Side-chain replacements in a minibinder against a folate pathway pyrophosphokinase

The site on 2-amino-4-hydroxy-6-hydroxymethyldihydropteridine pyrophosphokinase from Rhodobacterales posed a mixed chemical problem. Its aromatic, proline and aliphatic side chains offered nonpolar surface, but they lay among arginines, aspartates and flexible loops whose polar groups needed partners or access to water. A three-helix binder of 69 residues had to accommodate both. All structures and outcomes here were predicted computationally and remain unverified by experiment.

Target sequence: MVLIALGSNQSTGVGGPKETILKAIELVKEKGLVIRKLSQLYVTPAFPLGAGPEYVNAALEVSANLDPVHILGLLHEVEAELGRERSVRWGARTVDLDLLACGALICPDPETQGYWRMLALEEQMKRAPEQLILPHPRLQDRAFVLVPLADIAPDWVHPVLGASVGQMLDALPKEDKDSVRLAE

Starting binder: MTDEEMEELLRAVADAYQRAMRLNPTRGEFEELRRLIRRLRRAGRNYKLNPHQQYLYRFFIAYLEAAEQ

Predicted complex (target, then binder):
């Protein structure tokens, strides 16, 4: 069980953010990742409010007989392929594909995962890890991740926190959850 | 600084902010964001911001000041 978050707020040669996400899923299949489940699509605001176009977000479950670093490399290839169709102005990334979890794996270890997960907010906003951290250190804090993820894997248990997707979602502020709306 | 140039700069800052804040930023993304906000700060000294631009300007300057602490 491999869980992936998708997000886009940029137009590409294939269309708007929704079309971009659907194309990204096709490219994921072409890389040899087997699609098991796809969430509904959701719309979320960019922040600060009014600063840019809304995002379209989704979650994807795939199966793969590959280690997590290799899977991450394939996701980066999909991002790069879609990025070649973007406007050259500003250099914005057209789609984000984020590796959230590989089963119950903890990468690189529980202590390091915990360090990045428990960073103070001010540090989270200015520092990034240089290695793959699994489960993704922010997933429990992001409604735009947990809402789509609940469509496909409500019972997945975070191996460090011991909480299900449903429990982590319930712990979020109501206004965060309300900001994530079904796309049409 | 023209009105078009200010709007483009604010949009570039906002795009860099989104990349840095959503899920999986890199060190380079944080560095680019700070660079763009510093550019915005310089441009804002001699530009009359409308209310929406002033809201964004204040937001991004506050971020930069906190990040440089």
């Amino acid at each position: 069980m491999v869980l992936i978050a998708l997000g886009s707020n940029q137009s590409t040669g294939v269309g708007g953010p929704k079309e971009t996400i659907l194309k990204a899923i096709e490219l994921v299949k072409e890389k040899g990742l087997v699609i098991r489940k796809l969430s509904q699509l959701y719309v979320t605001p960019a922040f600060p409010l009014g600063a840019g176009p809304e995002y379209v977000n989704a979650a994807l479950e795939v199966s793969a007989n590959l280690d997590p670093v290799h899977i991450l490399g394939l996701l980066h290839e999909v991002e790069a392929e879609l990025g070649r169709e973007r406007s050259v102005r500003w250099g914005a990334r057209t789609v984000d594909l984020d590796l959230l979890a590989c089963g119950a794996l903890i990468c690189p270890d529980p202590e390091t995962q915990g360090y990045w997960r428990m960073l103070a907010l001010e540090e989270q906003m200015k520092r990034a890890p240089e290695q793959l951290i699994l489960p993704h250190p922010r997933l429990q804090d992001r409604a735009f991740v947990l809402v789509p993820l609940a469509d496909i894997a409500p019972d997945w248990v975070h191996p460090v926190l011991g909480a299900s997707v449903g429990q982590m979602l319930d712990a979020l502020p109501k206004e965060d959850k309300d900001s994530v709306r079904l796309a049409e | 600084m023209t009105d078009e140039e200010m709007e483009e700069l604010l949009r570039a800052v906002a795009d860099a902010y989104q990349r840095a804040m959503r899920l999986n930023p890199t060190r380079g993304e944080f560095e680019e964001l700070r660079r763009l906000i510093r550019r915005l700060r310089r441009a804002g000294r001699n530009y009359k911001l409308n209310p929406h631009q002033q809201y964004l300007y204040r937001f991004f300057i506050a971020y930069l000041e906190a990040a440089e602490q």

Each candidate was made from the baseline, the best design up to that point, and compared with it. Replacements refer to the binder.

Candidate 1. L23Y was combined with E29I. Leu23, in the loop after helix 1, had rested against target Asp98, His136, Phe144 and Val145, while Glu29 in helix 2 had formed a salt bridge with target Arg93. The predicted effect on binding was a reduction, and the baseline stood. Tyr23 kept only the backbone hydrogen bond to His136, and Ile29 found no steady partner. Either the lost packing or the lost charge pair could have been responsible.

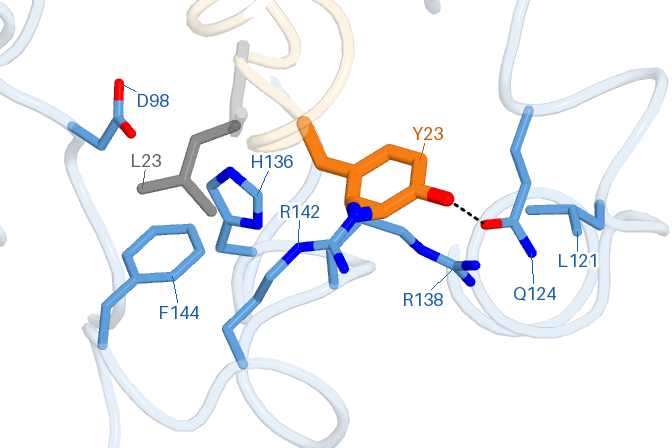
L23Y near target Asp98, His136 and Phe144, with the old side chain gray, the new one orange and target residues blue. Throughout, dashed lines are the polar contacts of just the one model drawn; a bond that most other predictions lack is treated as absent in the text.

Candidate 2. F59H replaced a helix 3 phenylalanine that had lain against target Pro48. Engagement with the target was predicted to be roughly preserved, and the baseline was retained. His59 also lay against Pro48, suggesting that a smaller, more polar ring could cover the proline, although binder Met21 and Arg22 lost hydrogen bonds elsewhere.

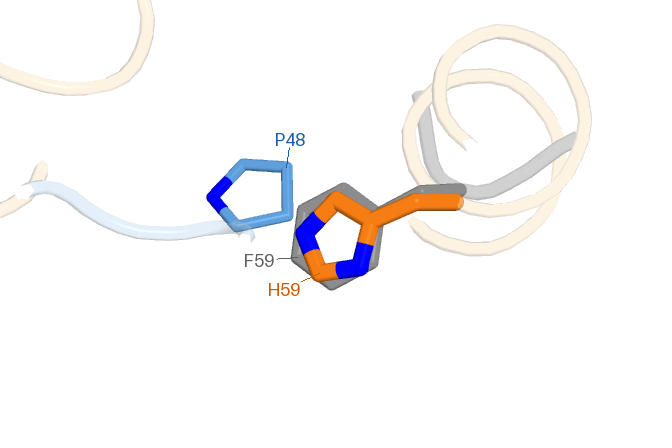
F59H beside target Pro48.

Candidate 3. P25M was paired with A66S. Pro25 in the loop had only grazed target Ala128, and Ala66 in helix 3 had just reached target Lys126. The variant gained predicted affinity and became the baseline. Met25 extended across target Pro129, His136, Pro137 and Arg138, whereas Ser66 remained marginal. The long, flexible methionine probably covered surface beyond the reach of proline, though neither replacement was tested alone.

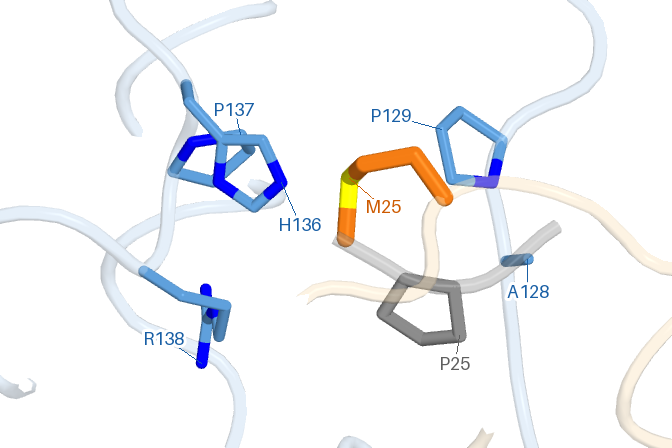
P25M with target Ala128, Pro129, His136, Pro137 and Arg138, the old binder laid onto the new pose.

Candidate 4. R22N and F60V were introduced together. Arg22, at the end of helix 1, had hydrogen-bonded to target Thr44 and Asn57 and lain along target Tyr55 and Phe144. Phe60 in helix 3 had contacted target Pro48. The baseline was predicted to be the far better binder and was kept. Asn22 interacted with target His136 and Arg142 instead, and Val60 had no steady contact. Both side chains appeared too short to reach their predecessors' partners.

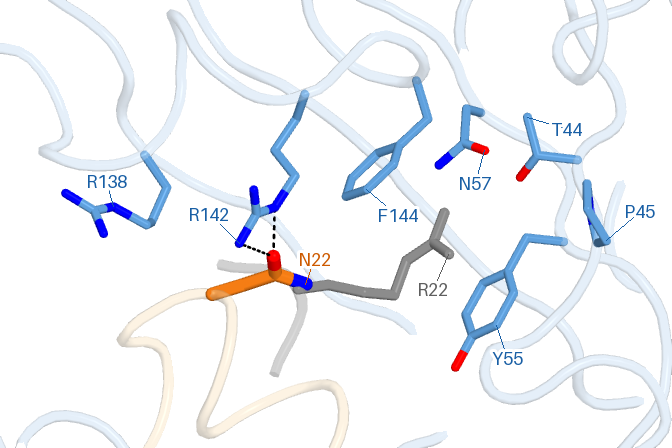
R22N among target Thr44, Tyr55, Asn57, Arg142 and Phe144.

Candidate 5. L23H alone altered the leucine that had sat against target Asp98, His136, Phe144 and Val145. The computed effect on binding was a large reduction, and the replacement was dropped. His23 lay against target Asp96 and hydrogen-bonded to Asp98, but it left Phe144 and Val145, while binder Met25 lost target Pro129 and Pro137. The new polar interaction apparently could not make up for the leucine's nonpolar fit.

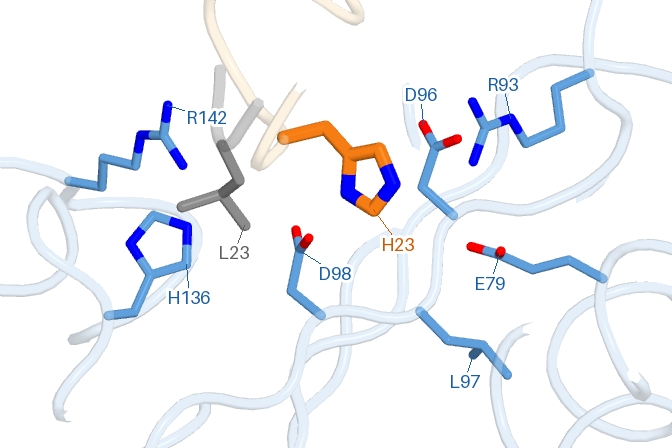
L23H near target Asp96, Asp98 and His136.

Candidate 6. R22E reversed the charge of the residue that had linked target Thr44, Asn57, Tyr55 and Phe144. Engagement was predicted to be impaired, so the baseline stayed. Glu22 kept contact with Phe144 and a backbone hydrogen bond to target Arg142 but lost the other partners. Glutamate is shorter and its carboxylate cannot donate hydrogen bonds, which probably explained why it failed to stand in for arginine.

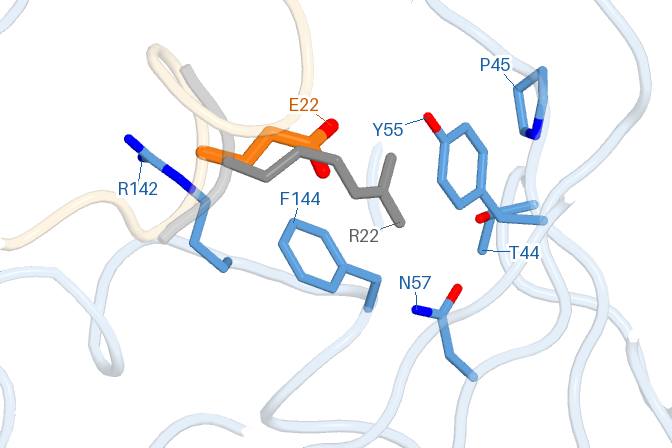
R22E with target Thr44, Tyr55, Asn57, Arg142 and Phe144.

Candidate 7. L36N changed a helix 2 leucine that had leaned on target Trp90. The variant lost predicted affinity and was not carried forward. Asn36 made no steady target contact, and binder Met25 again lost target Pro129 and Pro137. A small polar amide was probably a poorer partner than leucine for the broad indole ring.

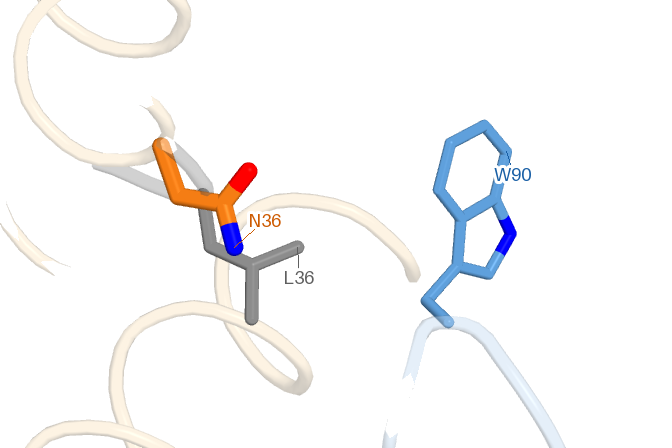
L36N beside target Trp90.

Candidate 8. E5Y and Y17P both fell in helix 1. In the baseline, Glu5 had lightly touched target Arg89 and Trp90, and Tyr17 had brushed target Phe47 and Met125. The baseline was predicted to bind far better and remained in place. The variant could not be positioned reliably on the target, so its contacts were unknown. Proline lacks the backbone hydrogen that a helix needs and may have distorted helix 1, but its effect was not isolated.

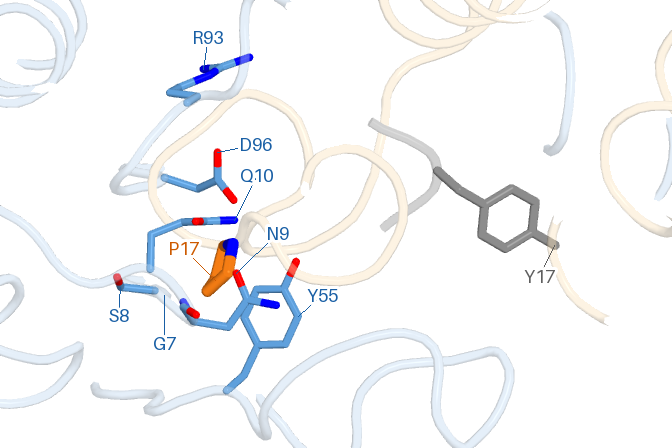
Y17P near target Gln10, Tyr55, Arg93 and Asp96, the variant laid onto the earlier design's pose.

Candidate 9. L36E was combined with L56F. Leu36 had contacted target Trp90, and Leu56 in helix 3 had contacted target Ala51. The predicted effect on binding was a large reduction, and both were discarded. Glu36, like asparagine before it, did not hold Trp90. Phe56 spread over the target loop from Pro48 to Ala51, but binder His52 and Tyr55 lost their contacts with that loop. The bulkier ring may have displaced its neighbors, adding to the loss at Trp90.

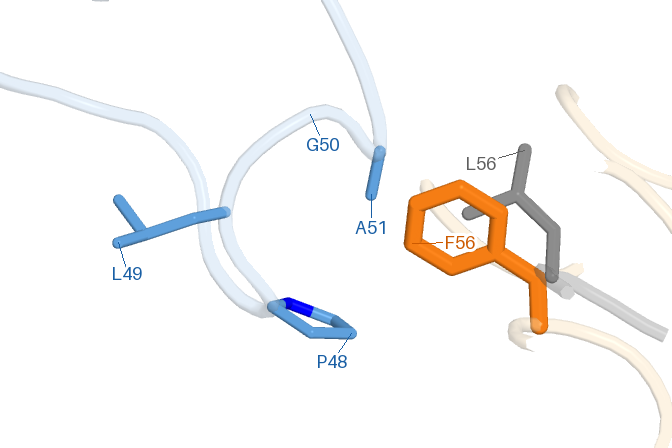
L56F against target Pro48, Leu49, Gly50 and Ala51.

Candidate 10. E32R reversed a helix 2 charge that had made only glancing contact with target Trp90. Engagement was expected to be impaired, and the baseline was unchanged. Arg32 formed hydrogen bonds to the backbone of target Trp90 and Gly91, so the contacts did not explain the result. Repulsion from this arginine-rich target loop was one possibility.

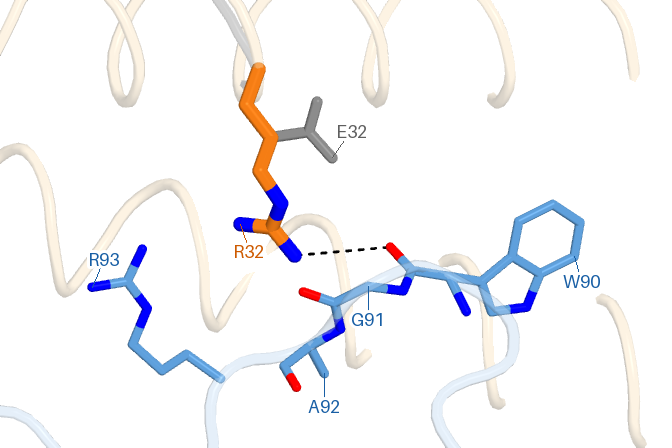
E32R beside target Trp90, Gly91, Ala92 and Arg93.

Candidate 11. M21Y replaced a helix 1 methionine that had touched target Met125 and made a backbone hydrogen bond to target Arg142. The variant gained predicted affinity and was adopted as the baseline. Tyr21 kept both interactions, reached target Phe47 and Leu121, and added a backbone hydrogen bond to target Arg138. Binder Met25 also gained target Trp116, although Phe60 lost target Pro48. The aromatic ring probably filled the nonpolar space between Phe47, Leu121 and Met125 more completely.

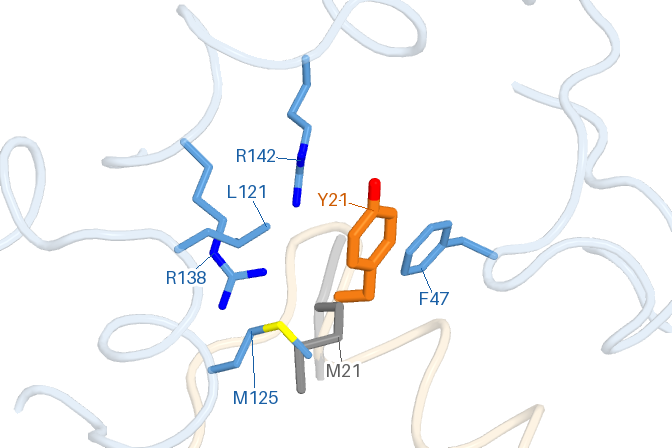
M21Y among target Phe47, Leu121, Met125, Arg138 and Arg142.

Candidate 12. R19Y and A20I altered adjacent helix 1 residues. Arg19 had lain against target Asp96 and the like-charged Arg93, and the Ala20 backbone had hydrogen-bonded to target Arg138. The baseline was predicted to be the better binder and was kept. Tyr19 retained both neighbors, and Ile20 kept the hydrogen bond while adding target Met125. These contacts offered no clear explanation, though removing the positive charge may have cost an attraction to Asp96 even as it relieved repulsion.

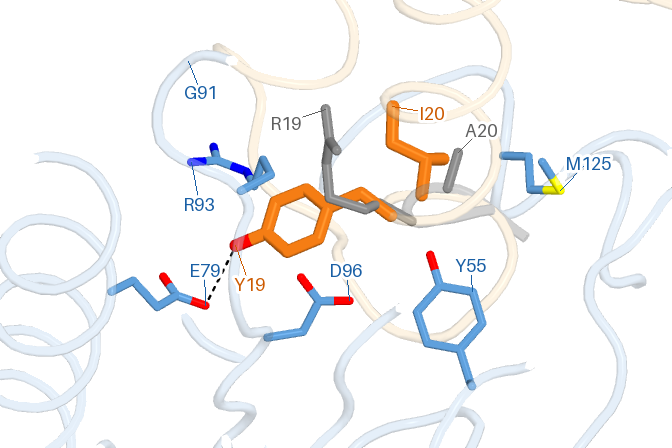
R19Y and A20I with target Arg93, Asp96 and Met125.

Candidate 13. A12V was paired with R22K. Ala12 in helix 1 had touched target Trp90, and Arg22 had held target Thr44, Asn57, Tyr55 and Phe144. The computed effect on binding was a reduction, and neither was retained. Val12 added target Ala92. Lys22 kept Thr44 and Phe144 but lost Asn57, Tyr55 and a backbone hydrogen bond to target Arg138. Together with the earlier variants at position 22, this suggested that arginine's reach and flat guanidinium group mattered beyond its charge.

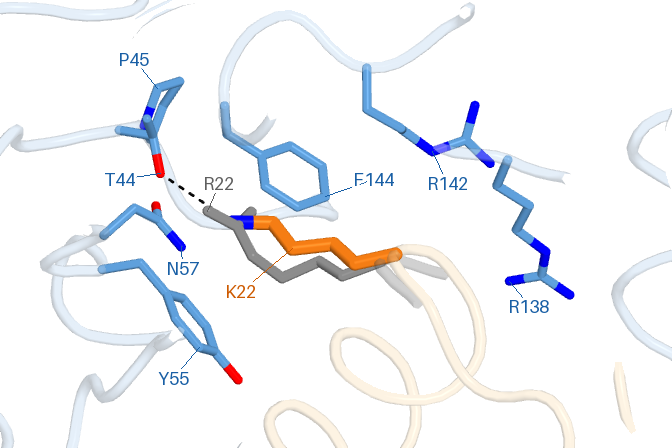
R22K among target Thr44, Tyr55, Asn57, Arg138 and Phe144.

Candidate 14. L23F and R27P were made together. Leu23 had fitted against target Asp98, His136, Phe144 and Val145, and Arg27 in helix 2 had skimmed target Ala128. Engagement was predicted to be severely impaired, leaving the baseline in place. Pro27 settled on Ala128. Phe23 lay against target His136 and Arg138, away from Phe144 and Val145, and binder Tyr21 and Arg22 lost backbone hydrogen bonds. Since even a nonpolar ring missed the leucine's site, shape probably mattered there, although the proline may have contributed.

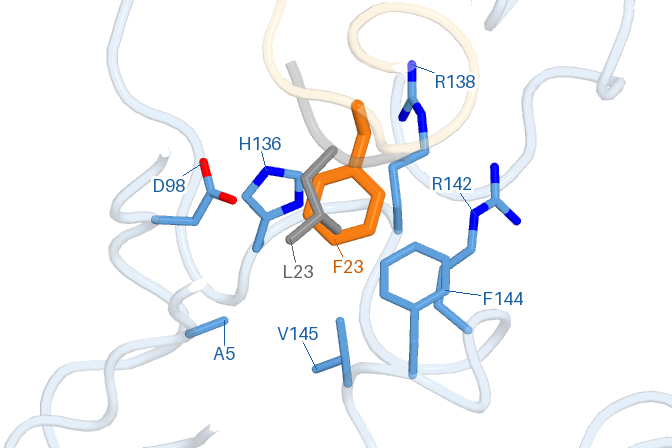
L23F near target His136, Arg138, Phe144 and Val145.

Candidate 15. M25V was combined with L36F. Met25 had spanned target Trp116, Gln124, Pro129, Pro137 and Arg138, and Leu36 had rested on target Trp90. The variant lost a great deal of predicted affinity and was set aside. No dependable binding arrangement emerged, so new contacts could not be assigned. Valine may have been too short for the methionine's patch, or phenylalanine too bulky beside Trp90.

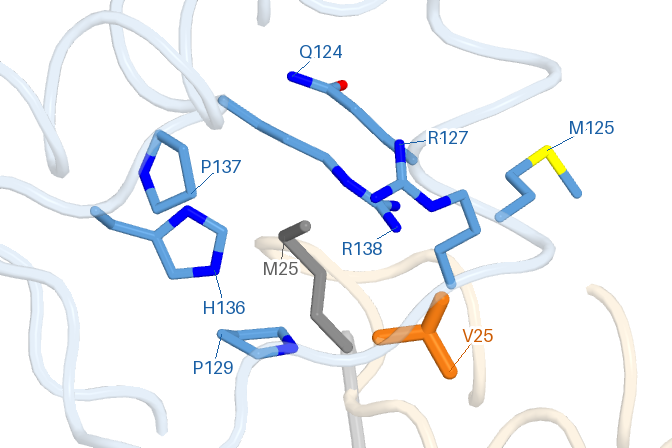
M25V with target Gln124, Pro129, Pro137 and Arg138, the variant laid onto the earlier design's pose.

Candidate 16. A20V was combined with F59H. Ala20 had contributed a backbone hydrogen bond to target Arg138, and Phe59 now lay against target Phe47 and Pro48. The variant was predicted to outperform the baseline and replaced it. Val20 kept the hydrogen bond and added target Met125, while His59 preserved the phenylalanine's contacts. At target Trp90, binder Glu8 gained a hydrogen bond as Leu9 and Arg39 lost contact. F59H had been neutral on an earlier baseline, which pointed to valine without proving it. Isoleucine had also reached Met125 in candidate 12, so that contact alone did not ensure a gain.

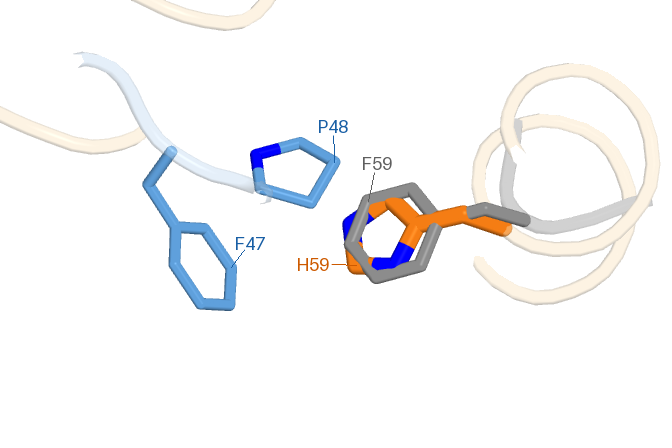
F59H beside target Phe47 and Pro48.

Candidate 16 was the best design overall, carrying A20V, M21Y, P25M, F59H and A66S. It was predicted to bind far better than the starting design, with a confidently modelled interface.

Final binder: MTDEEMEELLRAVADAYQRVYRLNMTRGEFEELRRLIRRLRRAGRNYKLNPHQQYLYRHFIAYLESAEQ

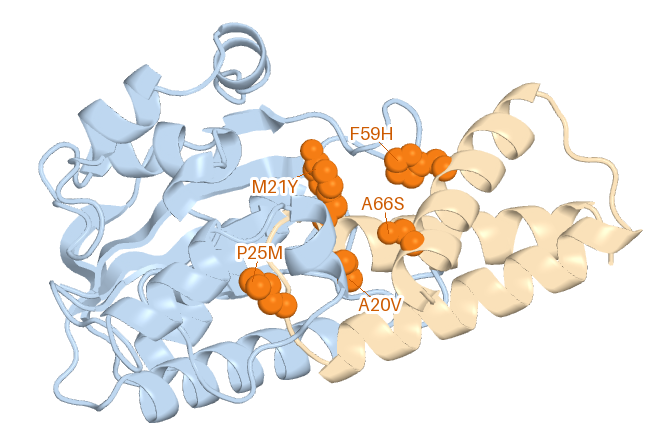
The final complex, with the target pale blue, the binder pale orange and side chains that differ from the start shown as orange spheres.

The predictions favored an interface centered on the end of binder helix 1 and the following loop. They favored an aromatic ring at position 21 against target Phe47, Leu121 and Met125, arginine at 22 to reach target Thr44 and Asn57, and leucine at 23 against target Phe144 and Val145. With less certainty, because these arrived in pairs, they favored valine at 20 beside target Met125 and a long, flexible nonpolar side chain at 25 across target Pro129 and Pro137. Backbone hydrogen bonds from positions 20 to 23 tied this segment to target His136, Arg138 and Arg142. Farther out, leucine was preferred at 36 near target Trp90, and either phenylalanine or histidine suited position 59 over target Pro48.

The predictions disfavored rings at 23, shorter side chains at 22, polar residues at 36 and arginine at 32. Candidates that put proline into a helix also fared poorly, though always alongside another replacement. Added hydrogen bonds were no guarantee of better predicted binding, and the favored replacements extended nonpolar contact while leaving the central polar interactions intact.